# Lecture notes: fitting a nanobody to a carrier domain

The target was a carrier domain-containing protein from the bacterium *Robiginitomaculum* sp., and the sequence shown may be one domain of it. Carrier domains typically hold intermediates on a flexible arm while enzymes work on them. The binder was a nanobody of 116 residues. Both chains are numbered sequentially from their first residue, so antibody numbering schemes do not apply.

Target sequence: MNENAQKTDPLLADPVYQEIVMQIRPHAAKDVTITPQSVILSDLGMDSLAIMDFIFDLEDALDISIPMERIAEVQTLADLVTAVRKLQQEA

Starting binder sequence: QVQLVESGGGLVQPRGSLRLSCAASGFTNAILQMSWYRQAPGKEREMVSTIISVNGRTNYSDSVKGRFTISRDNAKNTVYLHMNSLKPEDTAVYYCNAILLGGQPWGQGTQVTVSS

A model of the two together, with the target as the first chain:
């Protein structure tokens, strides 16, 4: 896999992604690397309480409400960026 | 993965009561919400009730409010639907559903028949 492509992922500069990383960092395992391709359920050392607390924090920070059916479509942080942007466009 | 197994369906008289169970197994600590849906013959599947795993907050469709109660056994990842004051209109296959990140598994369903 091309390591330079991961370091130059345009999502790294995306304000929604940056907010997601800021909000998830306190809930994730201390030493885990967070990337747009991180699988939220398995890669970040989070149980369901931490995941829901993160989601609530993110909703509050972005002033949005994320329907549970949208959450069921999210596997990675990149997927979450897509879901958030759709919700912001609909607001 | 998460598997859901419903039980407790059956034949019941009008104004009777029934309790449905949905046992979750597998990676159950990732479950964010569990729900009951139902589908009557010739109709679309509809939400009956939901419960959020971390805080126990519940929601009900208008057609069942005051008659049905969803509850959860925190130790077993099992949800119940306590159905009271049953009507023939409640006749349907009842499905359990869970929401996880990246997944929305369904049970196979359990038949509830309220005789007229």

The structures were computed, and every effect on binding described here is a model's reasonable guess, not a laboratory measurement.

In the starting model, all three binder loops met a largely nonpolar face of the target. In CDR1, Phe27 and Ala30 lay against target Leu41, Leu32 against Ser48 and Met52, and Gln33 against Met68, while the backbone of Asn29 hydrogen-bonded to Ser48. In CDR2, Val54 covered Leu49 and Met52. In CDR3, Ile99 met Met68 and Ala72, and Leu101 sat among Ile40, Ile51, Ile71 and Val74. Next to it, Gly102 and Gly103 paired with the target backbone, Gly102 at Ala72 and Val74 and Gly103 at Ala72.

## 1. p.Gly103Asn

The first step placed a polar side chain on binder residue 103, in CDR3. The original glycine had no side chain to offer, and touched the target through a backbone-to-backbone hydrogen bond with Ala72.

Predicted binding was essentially unchanged, so the starting design remained the parent sequence. Asn103 kept the same hydrogen bond with Ala72. Since that bond belongs to the backbone, it probably depended little on the added side chain.

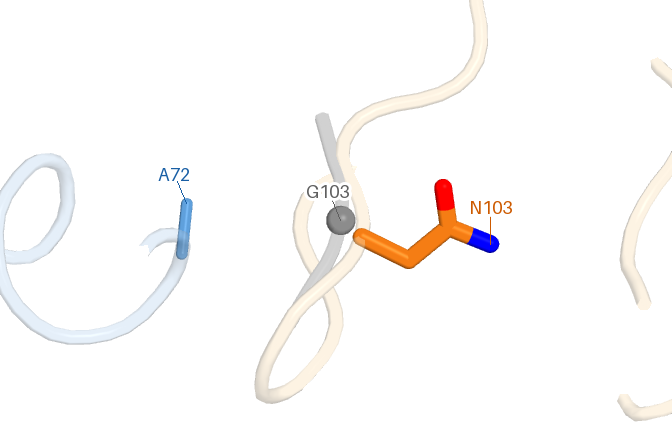
Close-up of p.Gly103Asn, with the old side chain in gray, the new one in orange and target residue Ala72 in blue. The close-ups each come from a single predicted structure, whose polar contacts are dashed; a bond that most other predictions lack is treated as absent in the text.

## 2. p.Ser53Thr with p.Gly103Ser

Two mutations were made together. Ser53, in CDR2, had no steady contact with the target; Gly103 still held its backbone hydrogen bond with Ala72.

The pair was predicted to strengthen binding, and the double mutant became the new parent sequence. Thr53 still had no steady contact, and Ser103 kept the bond to Ala72. The listed contacts therefore do not explain the gain, nor can it be assigned to either mutation. What the step does show is that a small polar residue was compatible with the backbone pairing at 103.

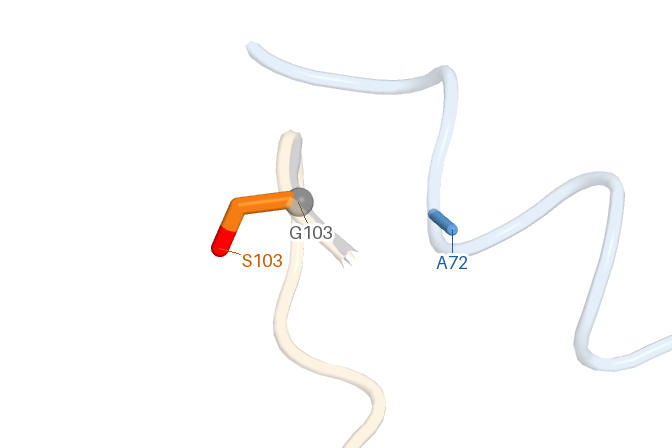
Close-up of p.Gly103Ser beside target residue Ala72.

## 3. p.Ile31Phe with p.Val54Glu

This step enlarged a nonpolar residue in CDR1 and put an acid in CDR2. Ile31 made only marginal contact with target Ser48. Val54 was more engaged, lying against Ser48, Leu49 and Met52.

The modelled interaction became much weaker, and the parent sequence was kept. The model could not place the double mutant with confidence, so there were no new contacts to interpret. A likely contributor was the negative charge of Glu54, poorly suited to the nonpolar side chains of Leu49 and Met52, but the effect of Phe31 was not separated from it.

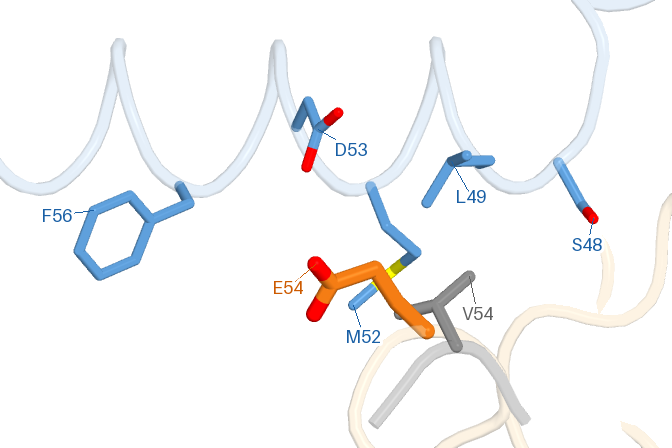
Close-up of p.Val54Glu, with target residues Ser48, Leu49, Met52, Asp53 and Phe56.

## 4. p.Leu101Phe

Here a single CDR3 residue changed from a branched aliphatic side chain to an aromatic one. Leu101 was surrounded by target Ile40, Ile51, Ile71 and Val74.

The mutant was superior to the parent sequence by the score, and Phe101 was carried forward. It kept all four contacts and added Ile55. Nearby, Leu100 now lay against Leu41, and Gly102 gained a backbone hydrogen bond with Ile71. The larger nonpolar ring probably covered more of this greasy pocket than leucine had.

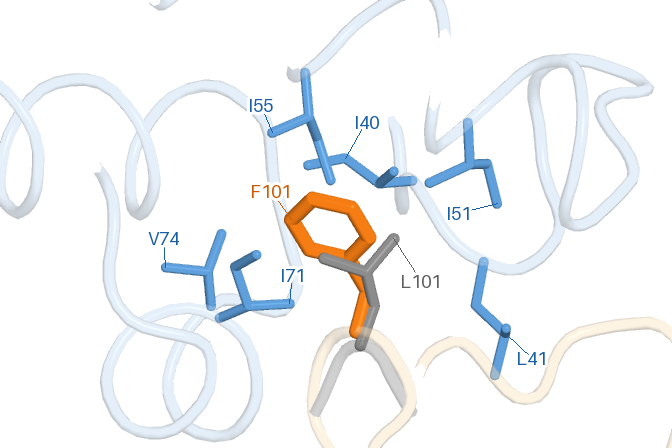
Close-up of p.Leu101Phe, with target residues Ile40, Leu41, Ile51, Ile55, Ile71 and Val74.

## 5. p.Gly102Phe

The neighbouring position was then given an aromatic ring as well. Gly102 joined the target entirely through its backbone, with hydrogen bonds to the backbones of Ile71, Ala72 and Val74.

Predicted binding was greatly reduced, and the parent sequence stayed in place. No reliable placement emerged for the mutant. Glycine is the smallest residue, and a bulky side chain probably could not be accommodated where the two backbones ran so close together.

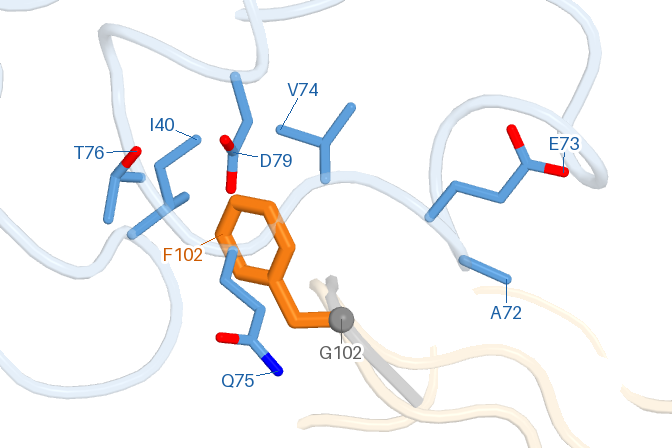
Close-up of p.Gly102Phe, the variant laid onto the parent's pose, with target residues Ile40, Ala72, Glu73, Val74, Gln75, Thr76 and Asp79.

## 6. p.Asn29Tyr with p.Ile99His

This step changed one residue in CDR1 and one in CDR3. The backbone of Asn29 made hydrogen bonds to Ser48, one of them to the Ser48 backbone. Ile99 lay against Met68, Ile71 and Ala72.

The pair was predicted to diminish binding severely, and neither mutation was retained. Tyr29 kept the bonds to Ser48 and also reached Asp47. His99, however, touched only Met68, and Leu100 lost Leu41. The more polar histidine was probably a poorer match for this nonpolar surface, although the share due to Tyr29 is unknown.

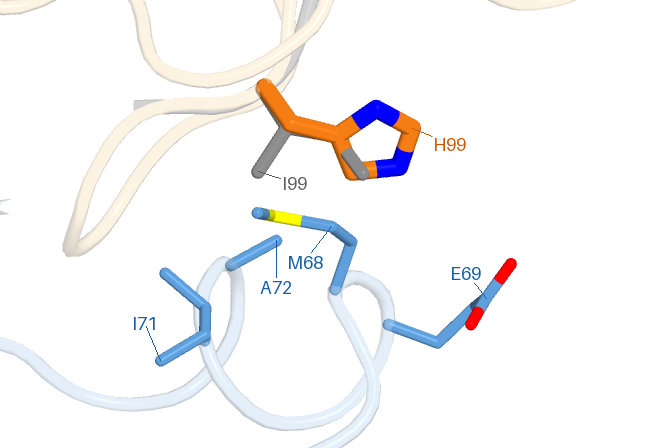
Close-up of p.Ile99His, with target residues Met68, Glu69, Ile71 and Ala72.

## 7. p.Ile31Thr

Position 31 was now changed alone, from a nonpolar side chain to a smaller, polar one. In the parent sequence, Ile31 only grazed target Ser48.

By the score, the two sequences were about level, and the parent sequence kept its isoleucine. Thr31 grazed Ser48 in the same way. With so little contact at stake, the loss of nonpolar surface probably mattered little.

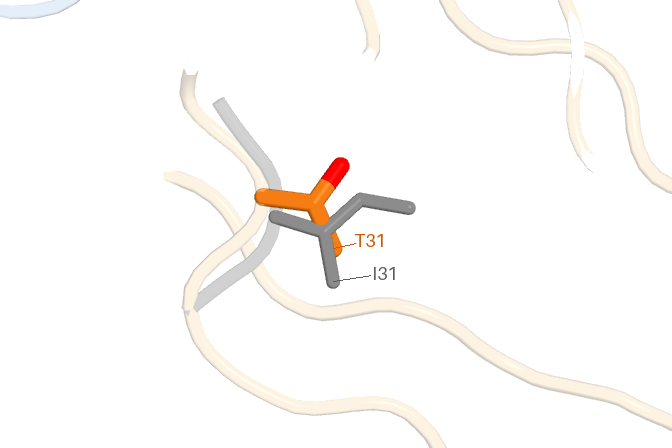
Close-up of p.Ile31Thr, with no target residue close enough to be drawn.

## 8. p.Ile99Thr with p.Leu100Phe

Two adjacent CDR3 residues were changed. Ile99 covered Met68, Ile71 and Ala72, while Leu100 rested on Leu41.

Predicted binding fell sharply, and the parent sequence was unchanged. Thr99 kept Met68 and Ala72 but lost Ile71. Phe100 left Leu41 for faint contact with Ile71 and Ala72, and Phe101 took up contact with Leu41. The disturbance reached CDR1, where Asn29 lost its hydrogen bonds to Ser48 and Leu32 lost its contact with the same residue. Swapping the neighbours' roles probably shifted the whole loop, but the two mutations cannot be judged separately.

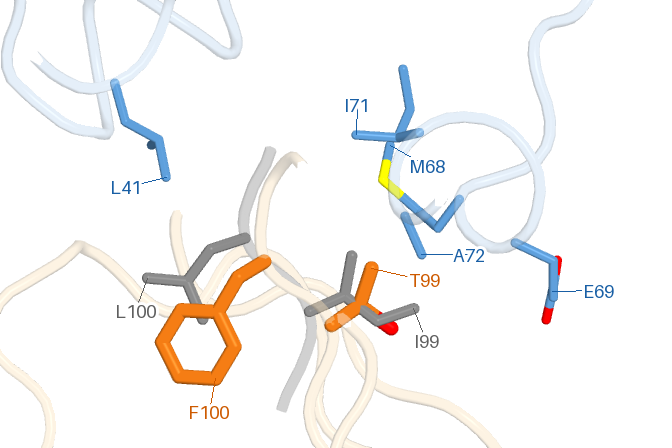
Close-up of p.Ile99Thr and p.Leu100Phe, with target residues Leu41, Met68, Glu69, Ile71 and Ala72.

## 9. p.Ile31Ser with p.Phe101Ala

This step shortened two side chains. Ile31 was still a marginal neighbour of Ser48; Phe101 filled the space between Ile40, Ile51, Ile55, Ile71 and Val74.

The modelled interaction was far weaker, and the parent sequence was retained. The double mutant had no dependable pose. Alanine is much smaller than phenylalanine and probably left the pocket largely empty. Ser31 was not tested alone, so its part remains open.

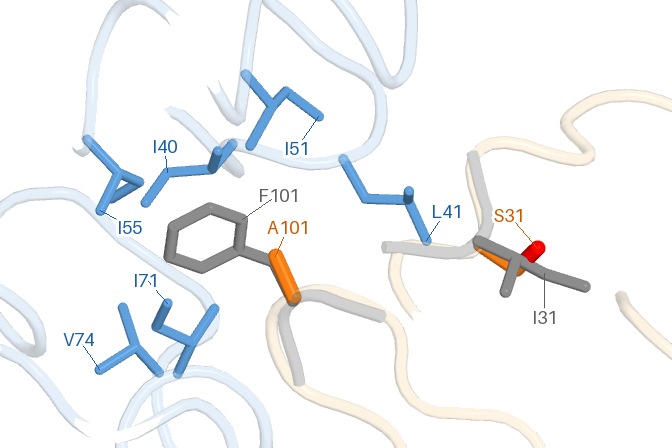
Close-up of p.Phe101Ala and p.Ile31Ser, with target residues Ile40, Leu41, Ile51, Ile55, Ile71 and Val74.

## 10. p.Gln33Val with p.Phe101Tyr

In CDR1, polar Gln33, which lay against target Met68, became a smaller nonpolar residue. In CDR3, Phe101 gained a hydroxyl group while keeping its ring amid the same five nonpolar target residues.

The result was much inferior by the score, leaving the parent sequence as it was. The mutant could not be positioned with confidence. One plausible reason is that the tyrosine hydroxyl was unwelcome in so nonpolar a pocket, but the change at 33 may have contributed as much.

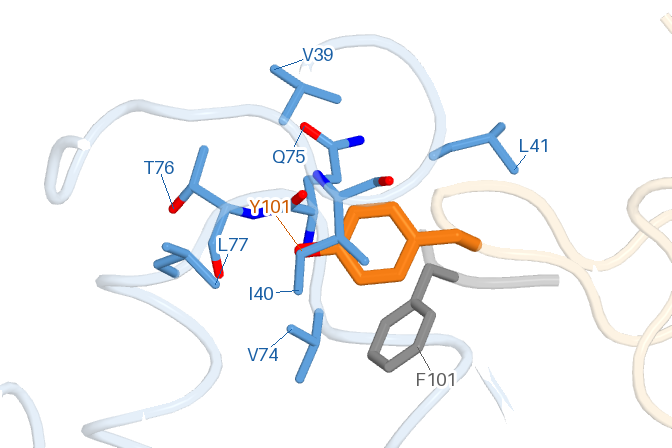
Close-up of p.Phe101Tyr, the variant laid onto the parent's pose, with target residues Val39, Ile40, Leu41, Val74, Gln75, Thr76 and Leu77.

## 11. p.Met34Val with p.Ser103Thr

Met34, at the end of CDR1, had no steady contact with the target. Ser103 held the familiar backbone hydrogen bond with Ala72.

Predicted binding was improved, and both mutations entered the parent sequence. Val34 still had no steady contact, and Thr103 preserved the bond to Ala72. As with the earlier pair that included residue 103, the contacts do not account for the gain, and the two contributions cannot be told apart.

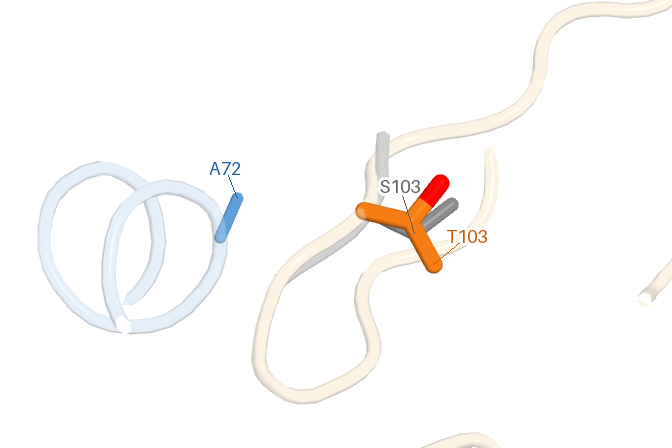
Close-up of p.Ser103Thr beside target residue Ala72.

## 12. p.Gln33Leu with p.Phe101Leu

This step returned residue 101 to its original leucine and replaced Gln33, still against Met68, with a second leucine. Phe101 retained its five nonpolar partners in the parent sequence.

The pair was predicted to weaken binding greatly, and it was not adopted. No trustworthy pose was found. Leu101 had served in earlier, better-placed designs, so its smaller size alone probably does not explain so large a fall; Leu33 may have added to it, though no single mutation tested this.

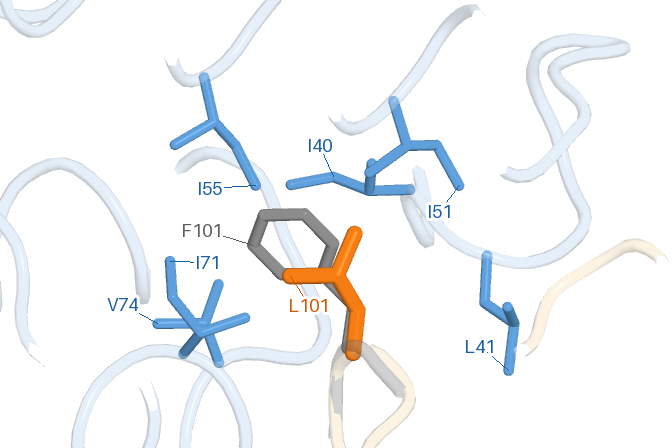
Close-up of p.Phe101Leu, with target residues Ile40, Leu41, Ile51, Ile55, Ile71 and Val74.

## 13. p.Ile31His

Position 31 was again changed alone, this time to a residue with a polar ring. Ile31 had only its slight contact with Ser48.

Binding was predicted to be far poorer, and the parent sequence kept Ile31. The model gave no firm placement for the mutant. So slight a contact does not explain so large a loss, and since threonine had been tolerated here, polarity alone is not a sufficient answer.

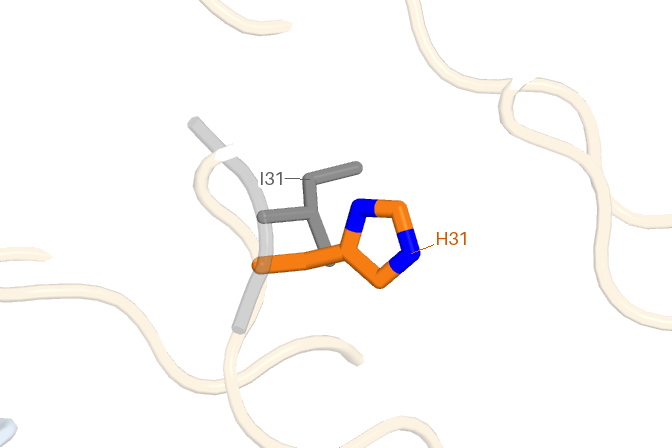
Close-up of p.Ile31His, with no target residue close enough to be drawn.

## 14. p.Ile31Thr with p.Leu32Gly

Threonine returned at 31, now beside a glycine at 32. Leu32 was a central CDR1 contact, lying against Ser48, Ile51, Met52 and Met68.

The modelled interaction became drastically weaker, and the parent sequence stood. Confidence in the pose was lost. Because Thr31 alone had been nearly neutral in a closely related parent, the larger share probably came from Gly32, which removed a whole nonpolar side chain.

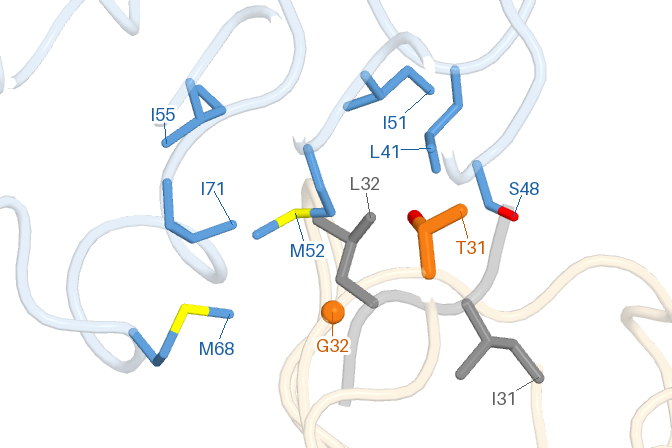
Close-up of p.Leu32Gly and p.Ile31Thr, with target residues Leu41, Ser48, Ile51, Met52, Ile55, Met68 and Ile71.

## 15. p.Gly102Met

Gly102 was tested again, with a long, flexible, nonpolar side chain. It still held its backbone hydrogen bonds with Ile71, Ala72 and Val74.

Predicted binding was heavily reduced, and glycine remained in the parent sequence. The mutant had no settled pose. Methionine is more flexible than phenylalanine, yet fared similarly, which suggests that side-chain bulk itself was the problem.

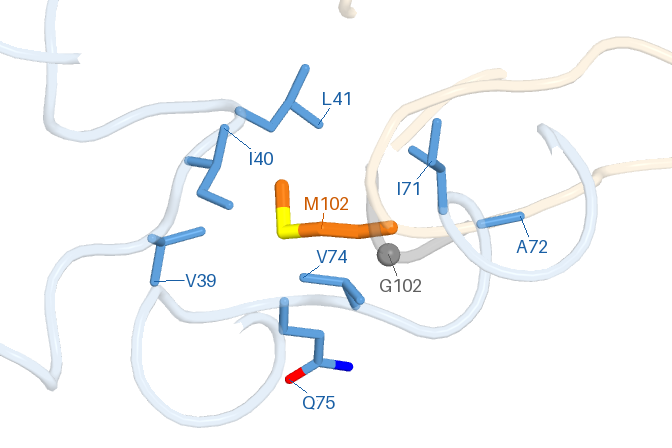
Close-up of p.Gly102Met, with target residues Val39, Ile40, Leu41, Ile71, Ala72, Val74 and Gln75.

## 16. p.Leu32Ile with p.Ile52Val

Both mutations were conservative. Leu32 lay against Ser48, Ile51, Met52 and Met68; Ile52, in CDR2, just reached Met52.

Even so, the pair was much inferior by the score, and the parent sequence was not replaced. Ile32 kept its contacts except the one with Ser48. Val52 brushed Met68 instead of Met52, and Asn29 gained contact with Asp47. These modest changes do not fully explain the size of the loss. Leucine and isoleucine differ in shape, not in size or polarity, so shape may have mattered at 32, but Val52 could also have played a part.

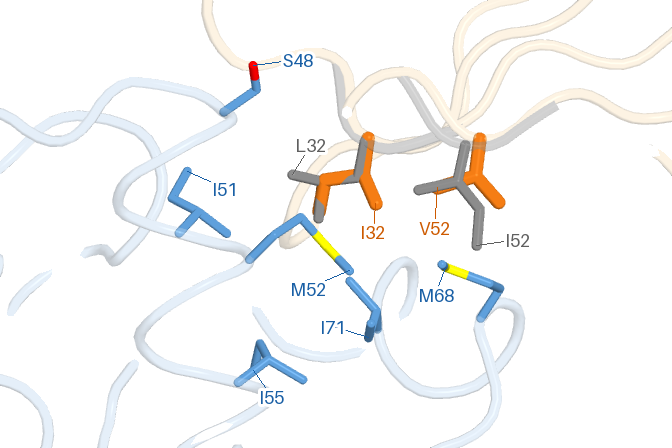
Close-up of p.Leu32Ile and p.Ile52Val, with target residues Ser48, Ile51, Met52, Ile55, Met68 and Ile71.

## 17. p.Gln33Trp with p.Phe101Tyr

Tyrosine was tried at 101 once more, now with a large aromatic residue at 33. Gln33 lay against Met68, and Phe101 against Ile40, Ile51, Ile55, Ile71 and Val74.

The pair was predicted to diminish binding strongly, and the parent sequence was kept. Again the pose was unreliable. An added hydroxyl in a nonpolar pocket remains a reasonable suspicion, but Tyr101 never appeared without a change at 33.

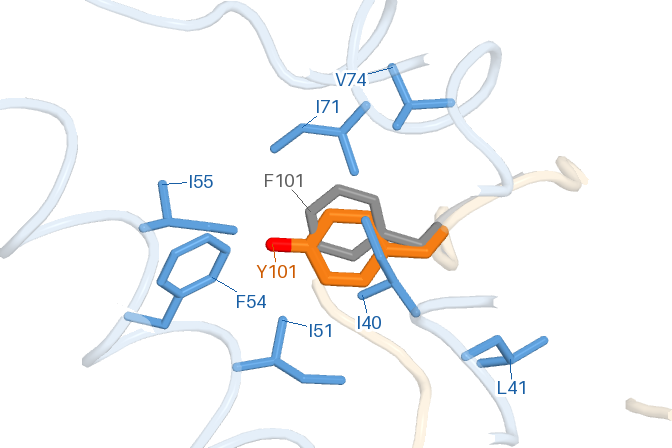
Close-up of p.Phe101Tyr, the variant laid onto the parent's pose, with target residues Ile40, Leu41, Ile51, Phe54, Ile55, Ile71 and Val74.

## The best design and what this target wants

The best sequence overall was the one reached in step 11. It differed from the start by p.Met34Val, p.Ser53Thr, p.Leu101Phe and p.Gly103Thr, and its predicted binding was far better, with moderate confidence in the modelled interface.

Final binder sequence: QVQLVESGGGLVQPRGSLRLSCAASGFTNAILQVSWYRQAPGKEREMVSTIITVNGRTNYSDSVKGRFTISRDNAKNTVYLHMNSLKPEDTAVYYCNAILFGTQPWGQGTQVTVSS

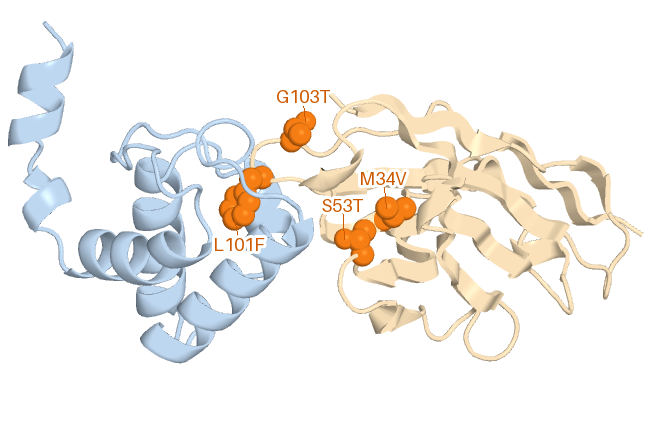
The whole final complex, with the target in pale blue, the binder in pale orange and the side chains that differ from the start as orange spheres.

The predictions favored a nonpolar binder surface with a tight backbone pairing at its centre. Position 101 carried the clearest lesson: phenylalanine, tested alone, improved on leucine among Ile40, Ile51, Ile55, Ile71 and Val74. Alanine and tyrosine there accompanied large losses, but always with a second mutation.

Position 102 favored glycine, since both bulky replacements failed on their own in the model. Position 103 was more accommodating: asparagine matched glycine, and serine and threonine appeared in improved pairs, all keeping the backbone bond to Ala72.

In CDR1, Leu32 appeared to need its full nonpolar side chain, and Gln33 was best left alone, although its replacements were never isolated. Asn29 contributed through its backbone at Ser48. Position 31 tolerated threonine but not histidine, for reasons the contacts do not show.

Elsewhere, the model favored keeping nonpolar residues at 54, 99 and 100, facing Leu49 and Met52, Met68, and Leu41 respectively. The evidence there came only from paired mutations. The main things to avoid were bulk at 102 and, with less certainty, charge at 54 or lost nonpolar volume at 32 and 101. Thr53 and Val34 belonged to the best design, but without steady target contacts their individual value remains unknown.